# Fitting a nanobody to a BppU N-terminal domain-containing protein

An aspartate sits in a loop of our target, offering a binder both its negative charge and its backbone. The target is a BppU N-terminal domain-containing protein from a marine sediment metagenome, possibly just one domain of it.

Target sequence: MANSMQMTVNDTAPSAQATLKAGKPKAAVDIQSATIKFHMTDAAEKLKVNAVANNDQVGDGSDGTKGDVSYDWDPADTDTEGKYKAHWEVTYSDGTIQTFPTPGNNTIIFHGELA

Starting nanobody: QVQLQESGGGLVQAGGSLRLSCAASGSTSSIRNMGWYRQAPGKQREFVAISRARGTKYAGSVKGRFTISRDNAKNTVYLQMNSLEPEDTAVYYCNVLTRDDKYWGQGTQVTVSA

This is the structural model for those sequences.
Amino acid sequence: MANSMQMTVNDTAPSAQATLKAGKPKAAVDIQSATIKFHMTDAAEKLKVNAVANNDQVGDGSDGTKGDVSYDWDPADTDTEGKYKAHWEVTYSDGTIQTFPTPGNNTIIFHGELA
Amino acid sequence: QVQLQESGGGLVQAGGSLRLSCAASGSTSSIRNMGWYRQAPGKQREFVAISRARGTKYAGSVKGRFTISRDNAKNTVYLQMNSLEPEDTAVYYCNVLTRDDKYWGQGTQVTVSA
């Protein structure tokens, strides 16, 4: 099943993180020099986040960073409790675009603050 | 739009030091990350260092020799390059990520002679 991340509403740590994988068998994708975007929608499928994200791959990724991405939250991104769906969008240097995960989505839950 | 101005490149002998600067102007309130990439002749552009909210990250080949720092009041990122080696010879590009887009400088040449 798709991975789930949970945070307290209004927290901005930890960052969202993933290693992008594709193929059969699944393997890390070489995203050298690619532009990464992070998309997150609420339960009504309304965009909450549509932002540039970090490409954490160093060089060709032979140091173990192949396919690594992250998104550092702005406060407005995490300000409303609820269940959200998220995807990474990779734009390669040749202009081709790929969405991760495919099929499916990541799930992110912001829980209300206690006390 | 964000405009980037790099400076500080030049010729230096091996073992020497240089400090690169990149000043961002324009719509700078949304800047998230500032960093450096480099491209040597005949090679792909490679990551060097980045400064972001979670901290800094370095390519393994420069770790311990290069230090990235940032003056948010001036929207300027710096790369202090120490113990330079001929293999560090490249065009160094400033890279800025905003919430909406990615920006590149025009590049500044660093040449390290033996």
């Amino acid at each position: 099943m798709a991975n789930s991340m949970q945070m307290t509403v209004n927290d901005t740590a930890p960052s969202a993180q993933a290693t992008l994988k594709a193929g059969k068998p699944k393997a890390a994708v070489d995203i050298q020099s690619a532009t990464i975007k992070f998309h997150m929608t609420d339960a009504a499928e309304k965009l909450k986040v549509n932002a540039v994200a970090n490409n954490d791959q160093v060089g060709d990724g032979s140091d173990g960073t192949k396919g690594d991405v992250s998104y550092d939250w702005d406060p407005a991104d995490t300000d409303t409790e609820g269940k959200y769906k998220a995807h990474w969008e990779v734009t390669y240097s040749d202009g081709t675009i790929q969405t991760f995960p495919t099929p499916g989505n990541n799930t992110i839950i912001f829980h209300g603050e206690l006390a | 739009q964000v405009q980037l101005q790099e400076s500080g490149g030049g010729l230096v002998q091996a073992g020497g030091s240089l400090r690169l600067s990149c000043a961002a102007s324009g719509s700078t309130s949304s800047i998230r990350n500032m960093g450096w990439y480099r491209q040597a002749p005949g090679k792909q552009r490679e990551f060097v260092a980045i400064s972001r909210a979670r901290g800094t990250k370095y390519a393994g080949s420069v770790k311990g020799r290069f230090t990235i720092s940032r003056d948010n009041a001036k929207n300027t990122v710096y790369l202090q390059m120490n113990s330079l080696e001929p293999e560090d010879t490249a065009v160094y590009y400033c890279n800025v990520l905003t919430r909406d887009d990615k920006y590149w400088g025009q590049g500044t040449q660093v040449t390290v002679s033996a």

That aspartate is Asp56, and the site also includes Val52, Asn54, Asp72, Asp74 and Asp77. Numbering runs sequentially along each chain, without an antibody scheme. Every structure and binding outcome here is computed, not measured. Each variant is made from, and compared with, the best design so far, called the template. Mutations are always in the binder.

## 1. R52N/K57R

In the binder's CDR2, Arg52 forms a salt bridge with target Asp56, and Lys57 hydrogen-bonds to that residue's backbone. How does R52N/K57R compare with the template in predicted affinity?

Prediction: It falls short. No reliable binding arrangement emerges. The loss of charge at position 52 is a plausible cause, though both mutations arrive together.

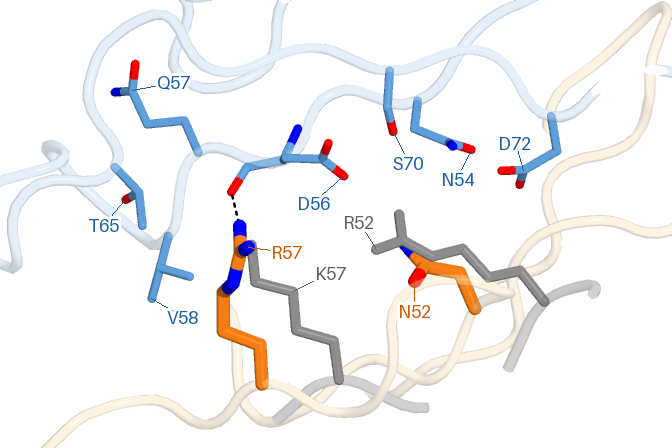
R52N/K57R near target Asn54, Asp56 and Asp72, with old side chains gray, new ones orange and target residues blue. In every panel, a dashed line is a polar contact in that particular model; the text goes by what most predictions agree on, which may be fewer bonds.

## 2. N33Q

Asn33 in CDR1 hydrogen-bonds to target Asn54. Does N33Q give better predicted affinity?

Prediction: No, poorer, and the binder's placement becomes uncertain. Glutamine keeps the amide but adds a methylene, so this contact may depend on the shorter reach.

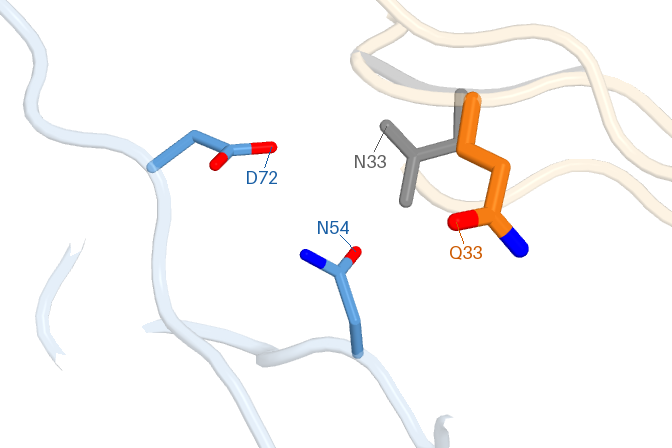
N33Q beside target Asn54 and Asp72.

## 3. K57R/D100E

Binder Lys57 bonds to the backbone of target Asp56, while Asp100 in CDR3 only grazes target Val52. Is modelled binding diminished in K57R/D100E?

Prediction: No, it is enhanced, and this variant becomes the template. Arg57 keeps the backbone bond and adds packing and a salt bridge with Asp56, while binder Arg52 now rests against target Asn54. Glu100 remains peripheral. Arginine's broad guanidinium group suits a carboxylate and may explain the gain, but neither mutation is tested alone.

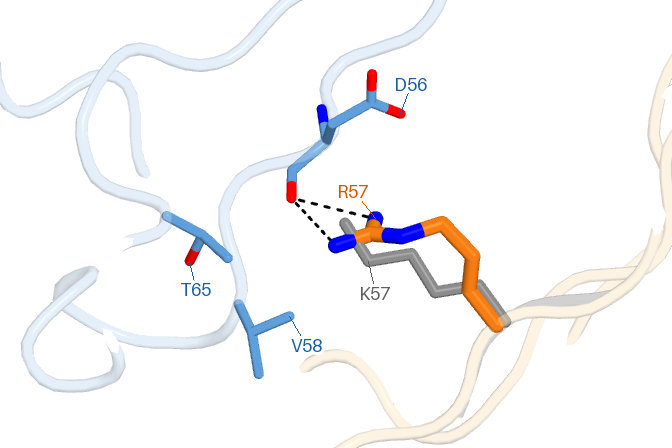
K57R beside target Asp56, Val58 and Thr65.

## 4. A59S

Ala59 in CDR2 lies at the fringe of target Val58. How does A59S compare in predicted affinity?

Prediction: It matches the template closely and is not adopted. Ser59 is just as marginal, and its hydroxyl apparently finds nothing useful to do.

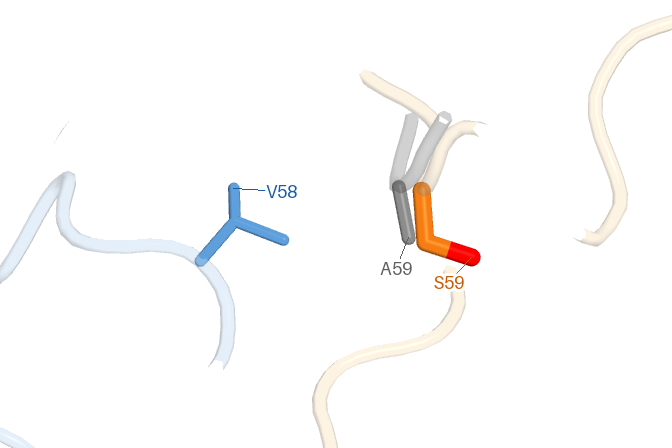
A59S near target Val58.

## 5. L97A

Leu97 in CDR3 rests against Val52, on a target strand. Does L97A improve computed affinity?

Prediction: No, it is about equal, and Leu97 stays. Ala97 makes no lasting contact. Binder Lys102 trades its hydrogen bond with target Thr35 for packing against Val52, which may compensate, and binder Arg54 loses a bond to target Ser15.

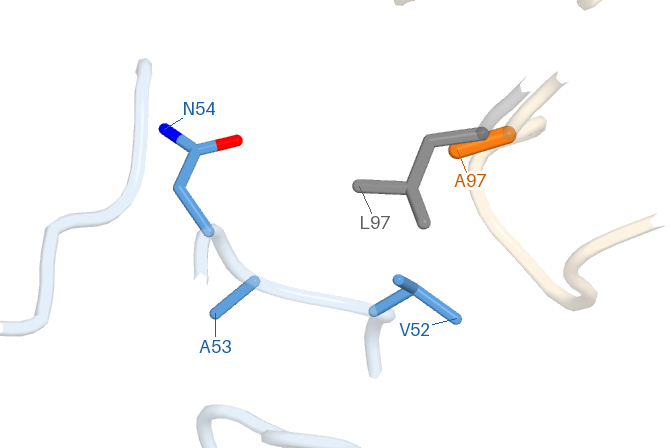
L97A beside target Val52, Ala53 and Asn54.

## 6. R52Y/R57K

In the template, Arg52 lies against target Asn54, forms salt bridges with Asp56 and Asp72, and hydrogen-bonds to Ser70. Binder Arg57 holds Asp56 by side chain and backbone. Is predicted binding diminished in R52Y/R57K?

Prediction: Yes, diminished. Tyr52 only brushes the aspartates, Lys57 keeps just the backbone bond, and binder Arg32 loses its packing against target Tyr71. Weaker charge pairing at both mutated positions is the likely cost.

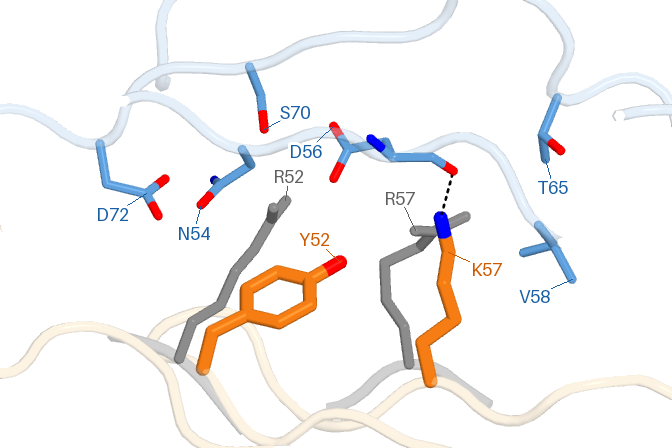
R52Y/R57K near target Asn54, Asp56, Ser70 and Asp72.

## 7. R54T

Arg54 in CDR2 currently leans on target Ala13 and hydrogen-bonds to Ser15 and the backbone of Thr12. Where does R54T stand in modelled affinity?

Prediction: It outperforms the template and replaces it. Thr54 settles against target Asp72, while binder Arg52 gives up its bond to Ser70. The contacts alone do not explain the gain; perhaps a short side chain costs less to hold still than a long, flexible one.

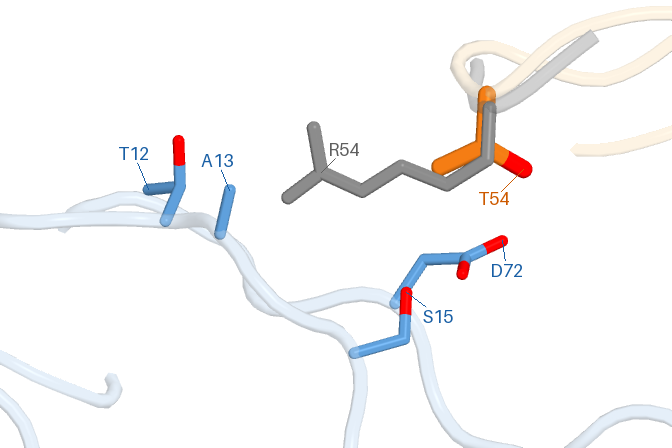
R54T with target Thr12, Ala13, Ser15 and Asp72.

## 8. R57N/T98V

Binder Arg57 grips target Asp56, and Thr98 in CDR3 hardly meets target Val52. Does R57N/T98V give better predicted affinity?

Prediction: No, far poorer. The model finds no dependable complex. Short, neutral asparagine cannot replace the salt bridge, and valine may separately disturb CDR3.

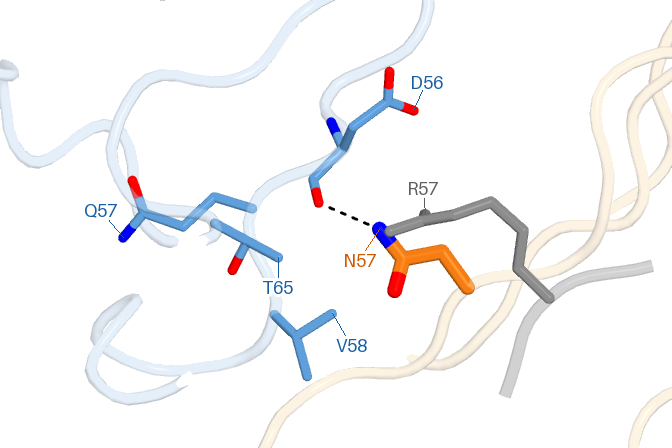
R57N near target Asp56, Gln57, Val58 and Thr65.

## 9. R52D/R57A/D101N

Binder Arg52 pairs with target Asp56 and Asp72, Arg57 also engages Asp56, and Asp101 in CDR3 skims target Val52. Is computed binding diminished in R52D/R57A/D101N?

Prediction: Yes, greatly. The binder has no convincing placement. Removing both arginines and setting a carboxylate beside the target's aspartates probably turns attraction into repulsion.

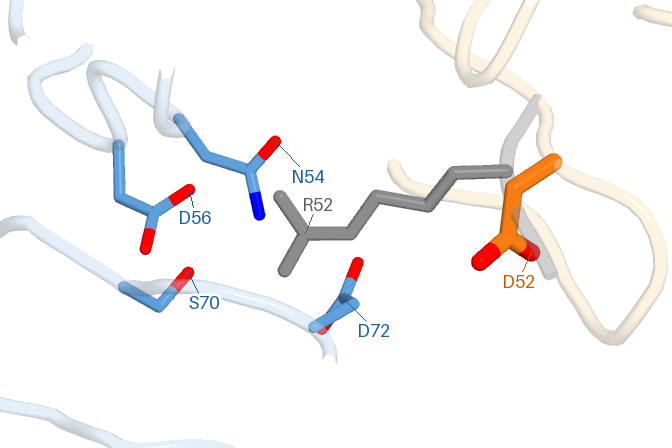
R52D, laid onto the earlier design's pose, near target Asn54, Asp56 and Asp72.

## 10. R32Q

Arg32 in CDR1 hydrogen-bonds to the backbone of target Asp72 and forms a salt bridge with Asp74. How does R32Q compare in expected affinity?

Prediction: It falls far short, with no trustworthy complex to inspect. Glutamine can donate hydrogen bonds but carries no charge, so this lone mutation suggests that pairing with Asp74 matters.

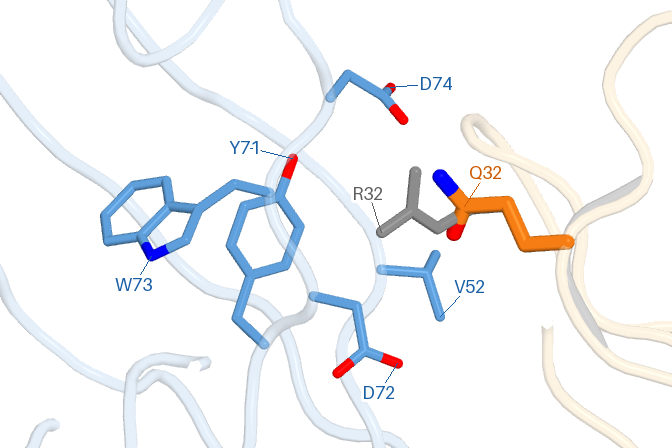
R32Q, overlaid on the earlier design's pose, near target Tyr71, Asp72 and Asp74.

## 11. R57G

Binder Arg57 meets target Asp56 through packing, a salt bridge and a backbone hydrogen bond. Does R57G raise predicted affinity?

Prediction: No, it lowers it. Gly57 has no stable contact, and binder Arg52 leaves target Asn54 while regaining its bond to Ser70. This variant isolates position 57, where the lost hold on Asp56 is the likely cost, perhaps alongside glycine's flexibility.

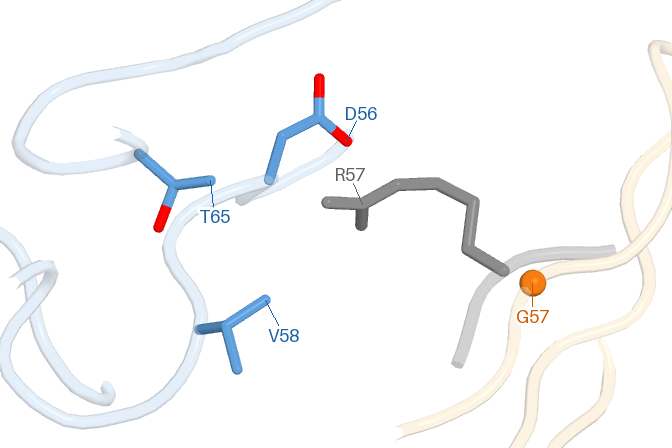
R57G beside target Asp56, Val58 and Thr65.

## 12. N33H/R52N

Binder Asn33 and Arg52 both touch target Asn54, and Arg52 also pairs with Asp56 and Asp72. Is modelled binding diminished in N33H/R52N?

Prediction: Yes, sharply, and the binding geometry is unresolved. A bulkier ring at 33 and a missing charge at 52 could each contribute.

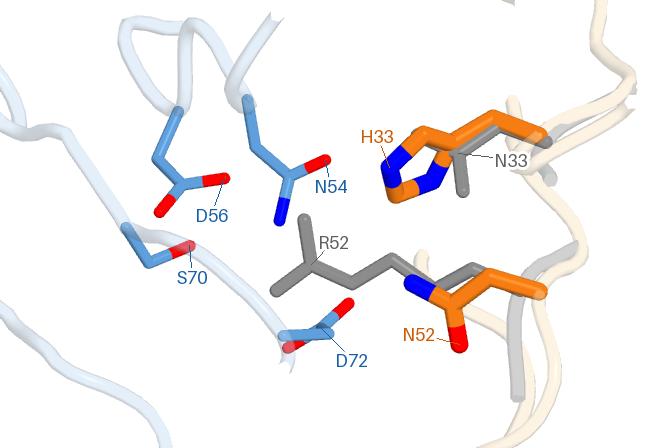
N33H/R52N, placed on the earlier design's pose, near target Asn54, Asp56 and Asp72.

## 13. R52Y/A59V

Binder Arg52 spans target Asn54, Asp56 and Asp72, whereas Ala59 scarcely reaches target Val58. How does R52Y/A59V fare in predicted affinity?

Prediction: It falls well below the template. No clear arrangement is found. Tyrosine offers bulk without charge, which again seems unsuited to this acidic patch, although valine may add a penalty of its own.

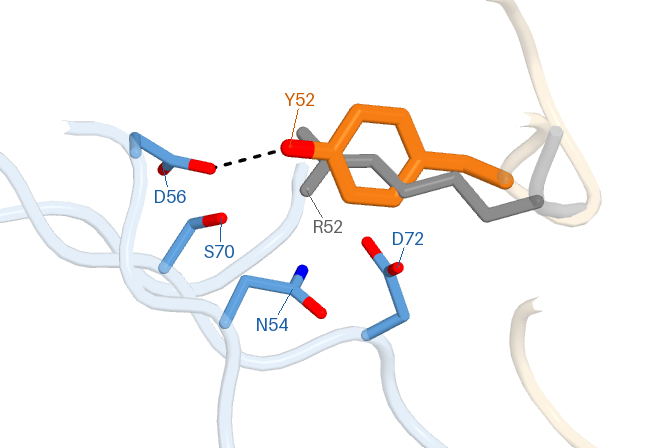
R52Y near target Asn54, Asp56, Ser70 and Asp72.

## 14. T54D/L97Y/R99M

Binder Thr54 touches target Asp72, and Leu97 touches target Val52. Arg99 in CDR3 lies against target Ala51, bonds backbone to backbone with Val52, hydrogen-bonds to Tyr71, and forms salt bridges with Asp74 and Asp77. Does T54D/L97Y/R99M give better computed affinity?

Prediction: No, much poorer. The binder cannot be placed reliably. Methionine cannot form those salt bridges, Asp54 may repel target Asp72, and Tyr97 may crowd Val52; we cannot separate these effects.

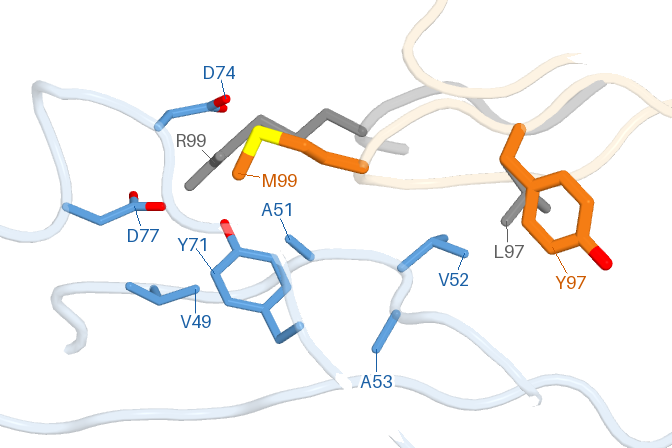
L97Y/R99M, laid onto the earlier design's pose, near target Val52, Tyr71, Asp74 and Asp77.

## 15. E100I/D101V

Glu100 and Asp101 in CDR3 make only glancing contact with target Val52. Is predicted binding diminished in E100I/D101V?

Prediction: Yes, severely, and no credible complex results. Direct contacts do not explain this. Adjacent hydrophobic, beta-branched residues might reshape the loop that presents Arg99.

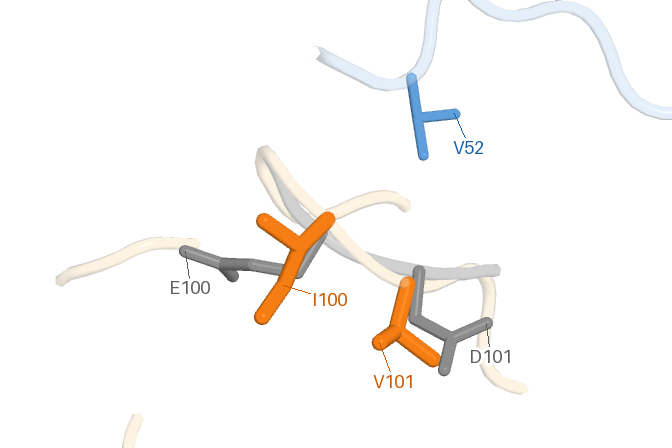
E100I/D101V near target Val52.

## 16. N33R/R52N/E100D

Binder Asn33 bonds to target Asn54, Arg52 bridges to target Asp56 and Asp72, and Glu100 sits at the edge of target Val52. How does N33R/R52N/E100D compare in modelled affinity?

Prediction: It trails the template by a wide margin, and its orientation is uncertain. Asp100 merely restores the starting residue, so suspicion falls on the other mutations. A positive charge at 33 does not appear to replace the one lost at 52.

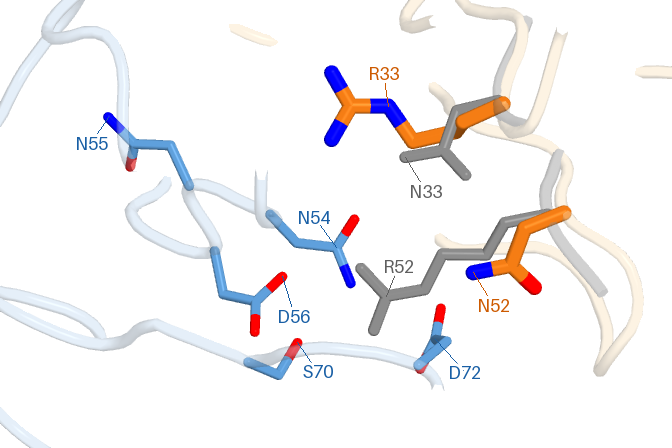
N33R/R52N, overlaid on the earlier design's pose, near target Asn54, Asp56 and Asp72.

## 17. R32K/A59S/K102I

Binder Arg32 engages target Asp74 and the Asp72 backbone, Ala59 grazes target Val58, and Lys102 in CDR3 hydrogen-bonds to target Thr35. Does R32K/A59S/K102I give better predicted affinity?

Prediction: Yes, better, and all three mutations are kept. Lys32 preserves the salt bridge and backbone bond, Ser59 stays peripheral, and Ile102 exchanges the Thr35 bond for packing against target Val52. That hydrophobic contact is a plausible source of the gain, since A59S alone changes little, but neither R32K nor K102I is isolated.

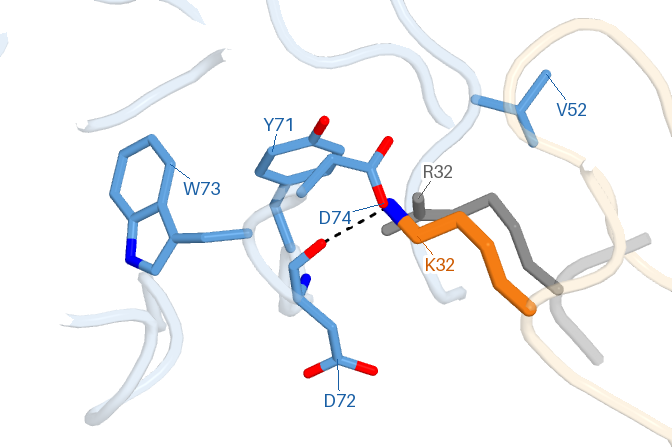
R32K beside target Tyr71, Asp72 and Asp74.

## The resulting design

Variant 17 is the best overall and is predicted to bind far better than the starting nanobody. It carries R32K/R54T/K57R/A59S/D100E/K102I, accumulated through variants 3, 7 and 17, and its interface is modelled with confidence.

Final sequence: QVQLQESGGGLVQAGGSLRLSCAASGSTSSIKNMGWYRQAPGKQREFVAISRATGTRYSGSVKGRFTISRDNAKNTVYLQMNSLEPEDTAVYYCNVLTREDIYWGQGTQVTVSA

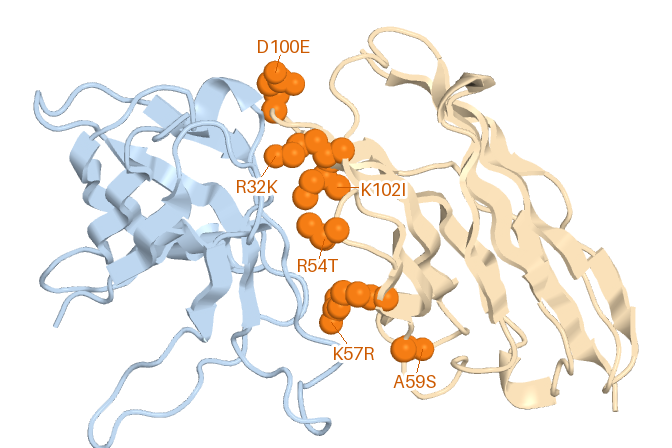
The whole final complex, with the target pale blue, the binder pale orange and side chains that differ from the start as orange spheres.

## What does this target want from a binder?

The predictions favor positive side chains placed against particular target aspartates: arginines at binder positions 52 and 57 for Asp56, lysine or arginine at 32 for Asp74, and arginine at 99 for Asp74 and Asp77. Single mutations support 32 and 57, while the case for 52 and 99 rests on contacts and combined changes. Charge is not favored everywhere, since threonine does better than arginine at 54.

Around these charge pairs, the models favor a short amide at 33 for target Asn54. The best design covers target Val52 with hydrophobic Leu97 and Ile102, although alanine is tolerated at 97 in an earlier template. Framework Gln44 and Phe47 meet target Gln32 and Val58 respectively, but their importance is untested.

The predictions argue against neutralizing 32, 52, 57 or 99, enlarging 33, or placing acids opposite the target's aspartates. They also disfavor making 100 and 101 hydrophobic together, even though those positions hardly reach the target.